Client: What is the target, and where does the binder sit?

Consultant: It is a PadR family transcriptional regulator from Actinomycetes. The site spans a helical surface and a neighboring arginine-rich loop. All structures and binding effects here are computed, and none has been tested experimentally.

Client: The target sequence is: MPDLGAQDHIVLGLIARHGPLTPYELKARMEESIDYFWPVPHAQLYRIPARLAERGLLHEDAEETGRRRRVFQLTDAGREALRAWLADPQCAPPETRDPAQVKLFFADLGAPEDVVALARRQAAEHRRWLDRYRAMHAEIDPADTVRAQSRSRILELGIGHEQAYVDFWTELADHPDRIEHGDSASVNR

The starting minibinder, 64 residues long, is: MIERLRELARAFRKDKDNDEIIDALFEELKEVGFSEEEVFEILDILDDDEDGMEEFEKIIKEKL

Co-folded model of the target and the binder:
Amino acid sequence: MPDLGAQDHIVLGLIARHGPLTPYELKARMEESIDYFWPVPHAQLYRIPARLAERGLLHEDAEETGRRRRVFQLTDAGREALRAWLADPQCAPPETRDPAQVKLFFADLGAPEDVVALARRQAAEHRRWLDRYRAMHAEIDPADTVRAQSRSRILELGIGHEQAYVDFWTELADHPDRIEHGDSASVNR
Amino acid sequence: MIERLRELARAFRKDKDNDEIIDALFEELKEVGFSEEEVFEILDILDDDEDGMEEFEKIIKEKL
């Protein structure tokens, strides 16, 4: 029995929340909600629902009119699989590899102005994400209390994360510690 | 171009699990003017065992 991944459970969860969906409607629901932290490529949006239906976790119907659009709905087995996954606190650790941190780690091997340029770019990029998350958070309808709570908490986490990165890179850009840089003879060891 | 679309469609029917082929079909069909919803529907048509390629040919010829 092959294990289900995070993308499989995202598809199950969106169908559980919204009822039967086509792959196009699934994409639209992701763009409204989860895409900013877990984007799913078009190829996967096409393939995952079909594979879940083959495994009996979704049920596939073809619409009789127009082009034969495939509609996917949750089965009892799919609902149980999603519930069991949500009940399991085990998660693989997030693996984040940030090239900007590697560049900072080795910054003494470069020119001092390179660190400032890096820090300015990083602050700007994280500020864009911060602004985007704040806008999304402001658009959450408080009348949908259950769904709004979960979406608000994820965005609050993202806002906190991006604010910390903005603060760090901005401070580094404005007040760079002078990283000691060797001349050409010293760098050659 | 219609011939590139035919090549991608045949490649998709031969290897339906290939992400690169599916993504290329999305890009090329959108360039011709299909909406994303229409592209998902075209993929379903291409997935059909018997008539998929013939229906695809009709659809792209009508779009020109």
């Amino acid at each position: 029995m092959p294990d289900l991944g995070a993308q499989d459970h995202i598809v199950l969860g969106l169908i559980a929340r919204h009822g039967p969906l086509t792959p196009y409607e699934l994409k639209a629901r992701m763009e409204e909600s989860i895409d900013y932290f877990w984007p799913v490529p078009h190829a996967q949006l096409y393939r995952i629902p079909a594979r879940l239906a083959e495994r009996g976790l979704l049920h596939e119907d073809a619409e009789e009119t127009g082009r034969r659009r495939r509609v996917f709905q949750l089965t009892d087995a799919g609902r149980e699989a999603l519930r069991a996954w949500l009940a399991d606190p085990q998660c693989a650790p997030p693996e984040t590899r940030d090239p900007a941190q590697v560049k900072l780690f080795f910054a003494d091997l470069g020119a001092p102005e390179d660190v400032v340029a890096l820090a300015r770019r990083q602050a700007a990029e994280h500020r864009r994400w911060l602004d985007r998350y704040r806008a999304m958070h402001a658009e959450i309808d408080p009348a949908d209390t259950v769904r709004a709570q979960s979406r608000s908490r994820i965005l609050e986490l993202g806002i906190g994360h991006e604010q910390a990165y903005v603060d760090f890179w901005t401070e580094l850009a404005d007040h760079p510690d002078r990283i000691e840089h060797g001349d050409s003879a010293s760098v050659n060891r | 171009m219609i011939e590139r679309l035919r090549e991608l469609a045949r490649a998709f029917r031969k290897d339906k699990d290939n992400d690169e082929i599916i993504d290329a079909l999305f890009e090329e069909l959108k360039e011709v003017g299909f909406s994303e919803e229409e592209v998902f529907e075209i993929l379903d048509i291409l997935d059909d065992d018997e008539d998929g390629m013939e229906e695809f040919e009709k659809i792209i010829k009508e779009k020109l």

Consultant: The target's helices present P23, Y24, K27, H42, A43, Q44, Y46 and R47, while R67 to R69 lie in the loop and R70 on a strand. Each trial changes the template, meaning the best binder so far. Changed residues are always the binder's, and their partners are the target's.

Client: The first trial is D44->N, in helix 3. The aspartate hydrogen-bonds to Y46 and forms a salt bridge with R70. I say this impairs recognition. True?

Consultant: Not true; predicted recognition improves, and this becomes the template. N44 hydrogen-bonds to R70 and the R68 backbone, and the binder's E55 gains a salt bridge with R68. Unlike a carboxylate, an amide can donate hydrogen bonds, which may suit this loop.

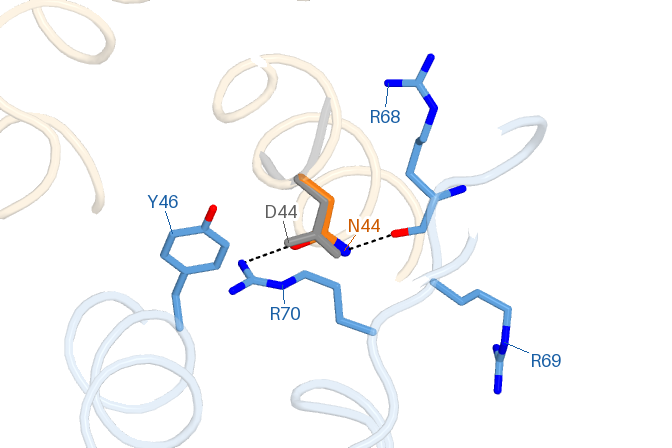
D44->N near target Y46, R68 and R70, with the old side chain gray, the new one orange and target residues blue. In every panel, a dashed line is a polar contact in that particular model; the description keeps to bonds found in a majority of the models.

Client: How does N44->W fare, replacing that amide and its bonds to R68 and R70?

Consultant: It is predicted to fare worse. Tryptophan rests against A62, R68 and R70 but makes neither hydrogen bond, and bulk apparently cannot compensate. N44 stays.

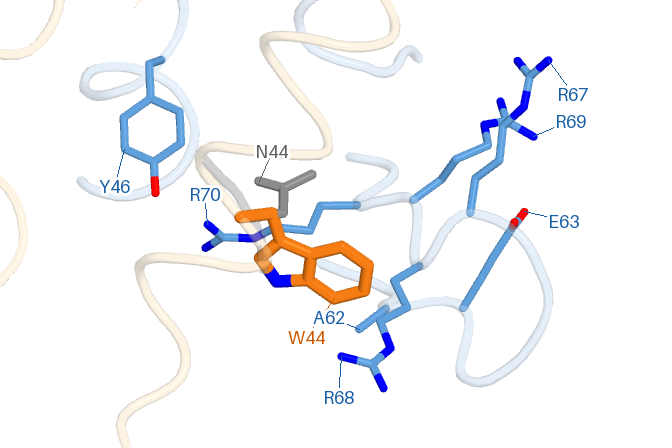
N44->W near target A62, R68 and R70.

Client: What is expected of D23->E + D47->N? D23, in helix 2, hydrogen-bonds to the A43 backbone; D47, in helix 3, bonds to Y46 and pairs with R70.

Consultant: Probably improved binding, so both carry forward. E23 reaches the backbone of both H42 and A43, while N47 only grazes Y46. The longer acid may better cap the start of that target helix, though the credit cannot be divided.

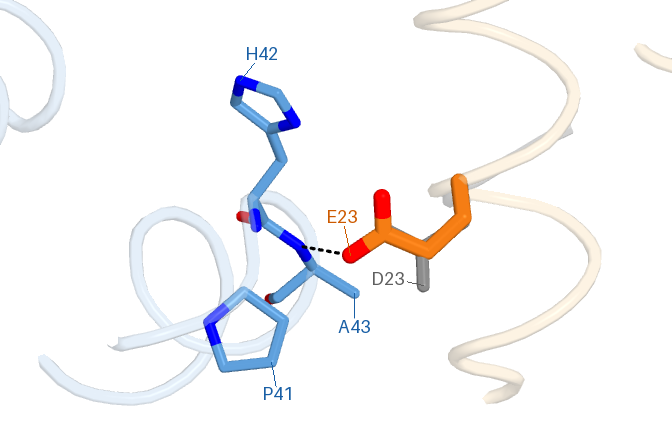
D23->E near target P41, H42 and A43.

Client: Say whether E37->D raises binding. This helix 3 glutamate lies against Y24 and forms a salt bridge with R67.

Consultant: It doesn't; it lowers predicted binding. D37 still touches Y24 but loses the bridge, probably because it is one carbon shorter.

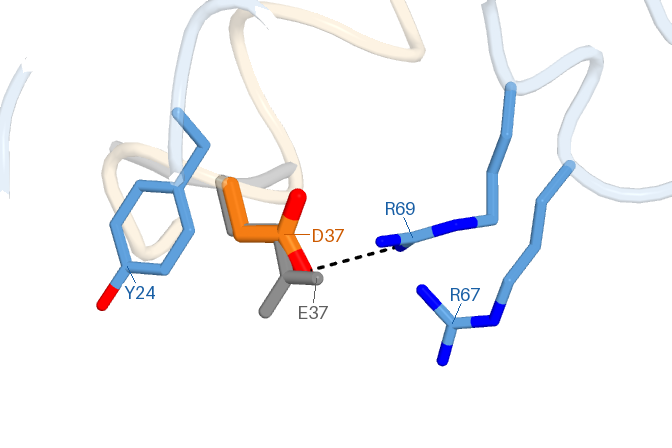
E37->D near target Y24, R67 and R69.

Client: Could D19->E + D48->L weaken the interaction? D19, in helix 2, touches A43, hydrogen-bonds to Q44 and pairs with R47. D48, in helix 3, pairs with R68.

Consultant: Yes, the model suggests it does. E19 keeps those contacts, whereas L48 hardly reaches R68. Losing a salt bridge with little in return may be the cost.

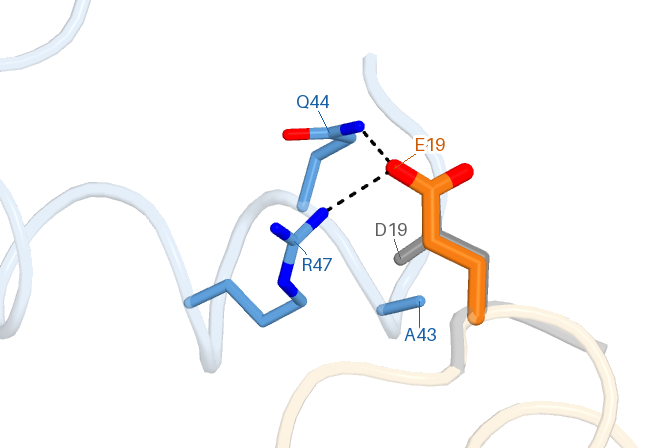
D19->E near target A43, Q44 and R47.

Client: I45, in helix 3, only brushes R68. My claim is that I45->V impairs recognition. True?

Consultant: Not true; predicted recognition stays steady, and the template stands. Valine skims R67 and R68, so the missing methyl group seems to matter little.

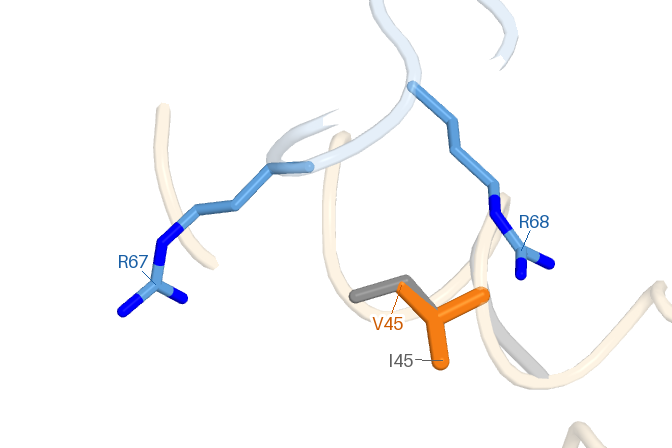
I45->V near target R67 and R68.

Client: How does E23->L compare with the template, where glutamate bonds to the H42 and A43 backbone?

Consultant: It fares far worse in the prediction, with no reliable bound arrangement. A leucine side chain cannot accept hydrogen bonds, which suggests those backbone bonds anchor the binder.

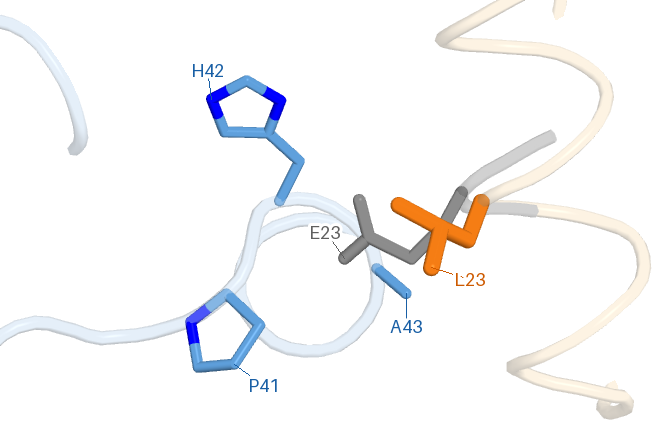
E23->L near target P41, H42 and A43.

Client: What should we expect from E23->K + L43->W + I45->V? E23 holds that backbone, L43 in helix 3 contacts Y46, and I45 brushes R68.

Consultant: Probably greatly diminished binding, and the binder cannot be placed with confidence. Valine was harmless alone, so suspicion falls on lysine, which cannot accept the backbone bonds, or on crowding by tryptophan.

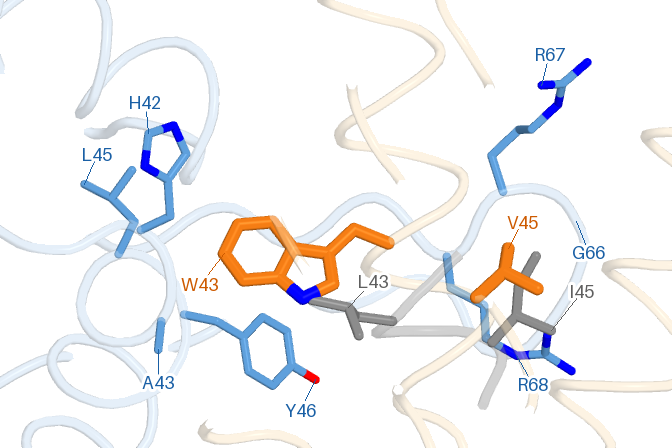
L43->W + I45->V near target Y46, R67 and R68.

Client: Does I22->W + E55->A raise binding? I22, in helix 2, sits against A43 and R47; E55, in helix 4, pairs with R68.

Consultant: It doesn't; predicted binding drops sharply. W22 meets H42, A43 and Y46, and A55 has no lasting contact. The binder's F12 also leaves Y46, and its D17 no longer nestles against R47. The large ring may displace its neighbors, but the lost salt bridge could matter too.

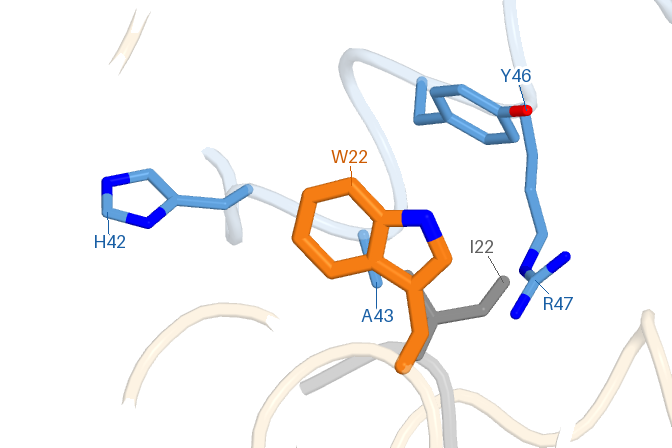
I22->W near target H42, A43, Y46 and R47.

Client: Could E36->W + E37->W + F40->Y, all in helix 3, weaken the interaction? E36 pairs with K27 and bonds to H42, E37 pairs with R67, and F40 lies against P23, Y24, L45 and Y46.

Consultant: Yes, weakening is predicted. Y40 adds hydrogen bonds to H42, but the tryptophans form no salt bridges. The binder also loses its bonds from D19 to Q44 and from E23 to the H42 backbone. These losses plausibly outweigh the gain.

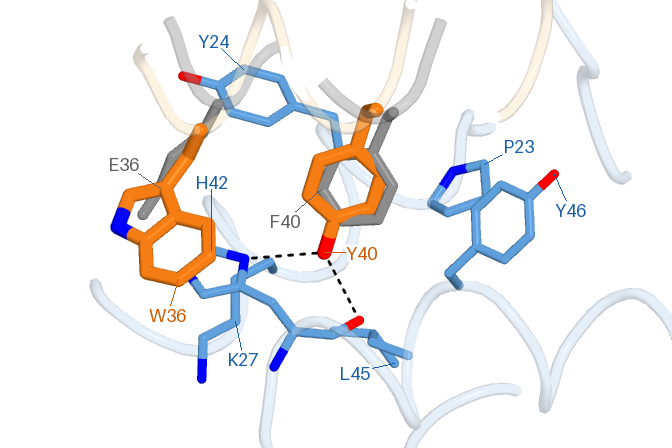
F40->Y + E36->W near target P23, Y24, K27, H42 and Y46.

Client: D19 engages Q44 and R47, K30 in helix 2 grazes H42, and F40 covers the patch around Y24 and Y46. D19->L + K30->R + F40->L would impair recognition. True?

Consultant: True, severely so in the prediction, which gives no trustworthy placement. Removing both a charged anchor and an aromatic ring is a plausible cause, though neither is tested alone.

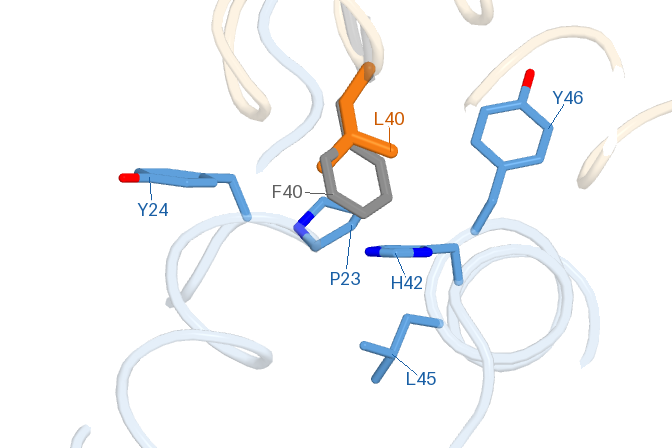
F40->L near target P23, Y24 and Y46, with the variant laid onto the earlier design's pose.

Client: How does E41->D + D48->F + D49->S fare? E41, in helix 3, pairs with R67, D48 pairs with R68, and D49, in the following loop, has no stable contact.

Consultant: It is predicted to fare better, and all three enter the template. D41 bridges R67 and R69, F48 lies against R68 and R70, and S49 hydrogen-bonds to R68. The binder's E37 switches from R67 to R69, and its N44 and N47 bond to Y46. An aromatic face may suit the flat arginine groups better than leucine did, but no single change can claim the gain.

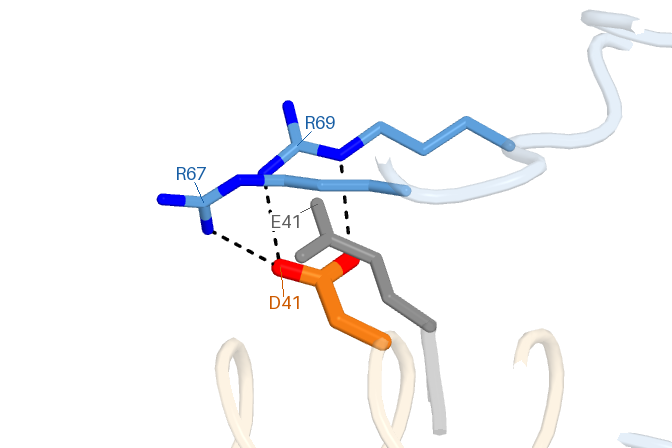
E41->D near target R67 and R69.

Client: What is the expected outcome of K16->G + I21->A? K16, in a loop, scarcely touches R47, and I21, in helix 2, makes no regular contact.

Consultant: Probably much weaker binding. Their own contacts are unchanged and don't explain it, though the binder's D17 loses a backbone hydrogen bond to R47. A floppier loop or less well supported helix might be responsible.

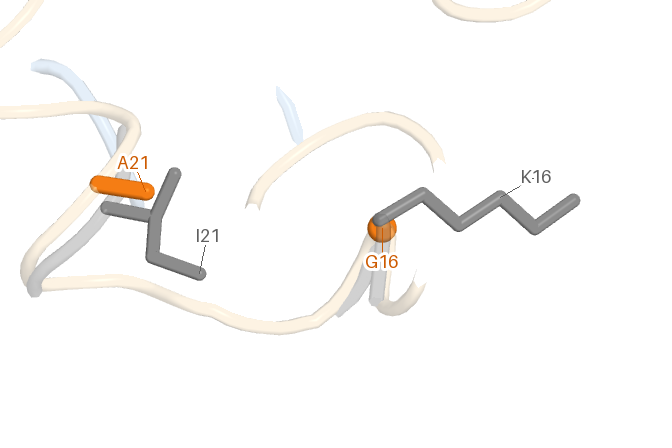
K16->G + I21->A, with no target residue close enough to be drawn.

Client: Say whether I22->N + E36->I raises binding. I22 rests on A43 and R47; E36 bonds to H42, close to the like-charged E31.

Consultant: It doesn't; predicted binding falls steeply, and no convincing complex emerges. One change makes a hydrophobic contact polar and the other removes a hydrogen bond, so either could be responsible.

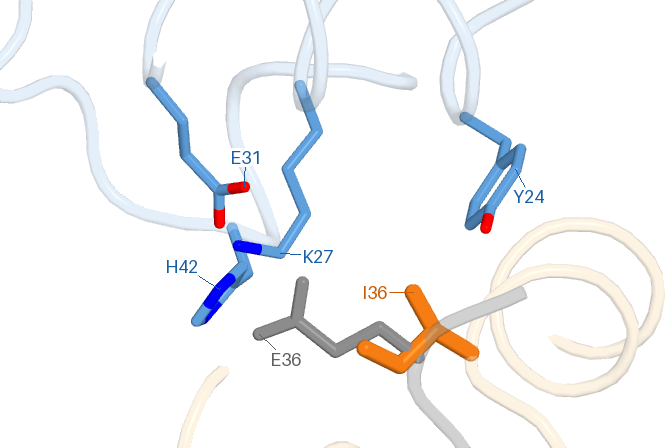
E36->I near target K27, E31 and H42.

Client: Could E23->V + N47->D + F48->Y weaken the interaction? E23 holds the H42 and A43 backbone, N47 bonds to Y46, and F48 lies on R68 and R70.

Consultant: Yes, it likely weakens it greatly. D47 gains a salt bridge with the target's R47, but V23 loses contact, Y48 keeps only R70, and the binder's D17 and D19 lose hydrogen bonds. Given the leucine result, losing E23 is the leading suspect.

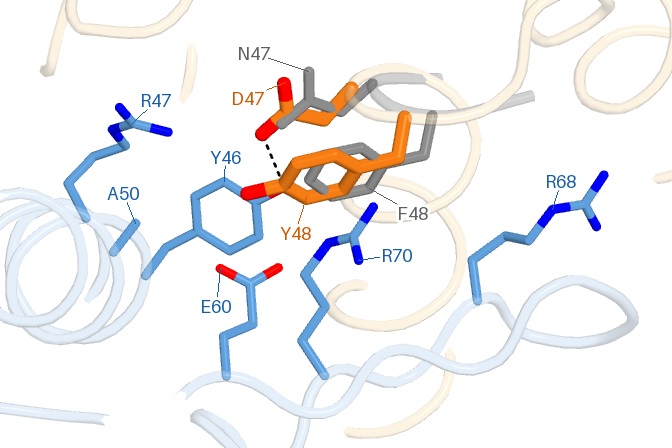
F48->Y + N47->D near target Y46, R47, R68 and R70.

Client: E23 bonds to that same backbone, and E36 to H42. Suppose I say E23->D + E36->R impairs recognition. True?

Consultant: True; predicted recognition is badly impaired, with no dependable docking. Earlier templates tolerated D23, which casts suspicion on arginine near the target's positive K27, although the shorter acid may contribute.

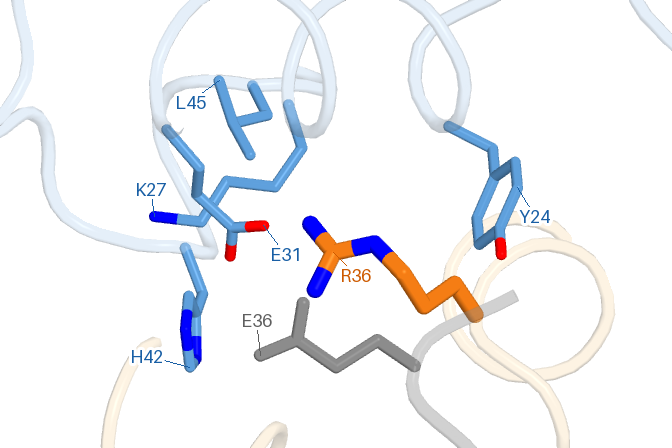
E36->R near target K27, E31 and H42.

Client: How does K30->R + K58->E fare? K30 grazes H42, and K58, in helix 4, has no persistent contact.

Consultant: About equally, by prediction, so neither is kept. Neither new residue holds the target, consistent with both positions being peripheral.

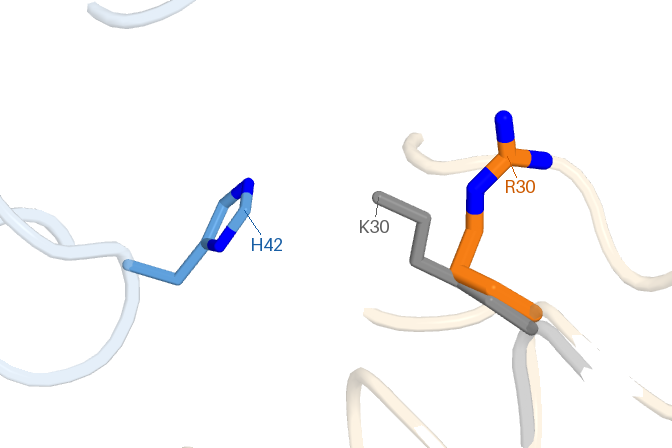
K30->R near target H42.

Client: What is expected of I2->E, at a helix 1 position with no stable target contact?

Consultant: Probably unchanged binding, and the template stays. E2 makes no contact either. The binder's D41 loses its bridge to R67, at no apparent cost.

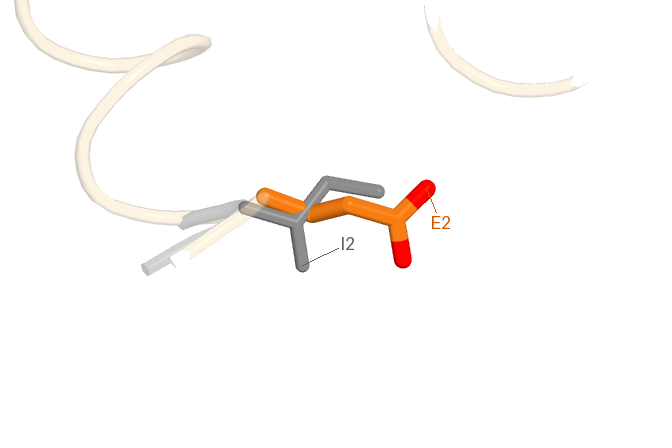
I2->E, with no target residue close enough to be drawn.

Client: Which design is best overall?

Consultant: The one carrying D23->E + E41->D + D44->N + D47->N + D48->F + D49->S, which is predicted to bind far better than the start, with a confidently modeled interface. Its sequence is: MIERLRELARAFRKDKDNDEIIEALFEELKEVGFSEEEVFDILNILNFSEDGMEEFEKIIKEKL

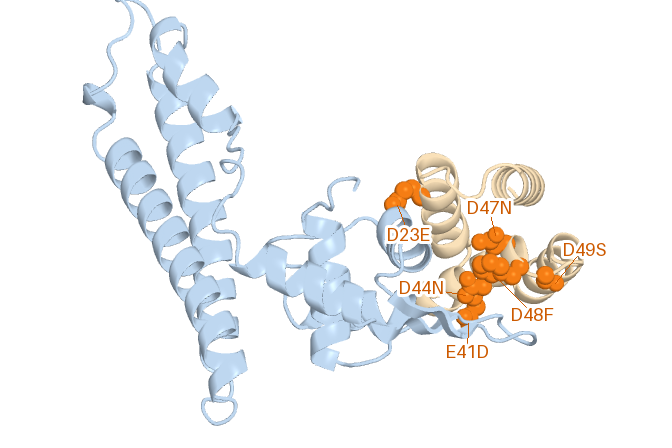
The final complex, with the target pale blue, the binder pale orange and side chains that differ from the start as orange spheres.

Client: What does this target want from a binder?

Consultant: The predictions favor acids at defined anchors: binder E23 on the H42 and A43 backbone, D17 and D19 at R47, E36 at H42, and E37, D41 and E55 along the arginine loop. Between them, binder F12, I22, F26, F40 and L43 provide hydrophobic contact with the target's helices.

More negative charge is not always favored. Near the target's Y46, R68 and R70, the best design uses neutral N44, N47 and S49 and aromatic F48. Single changes support E23, E37 and N44 most directly; the other preferences rest on combined changes or modeled contacts.

The predictions argue against a hydrophobic residue at binder position 23, a shorter acid at 37 and tryptophan at 44. More tentatively, they disfavor replacing I22 or E36, or trimming K16 and I21 together, even though that pair has almost no contact with the target.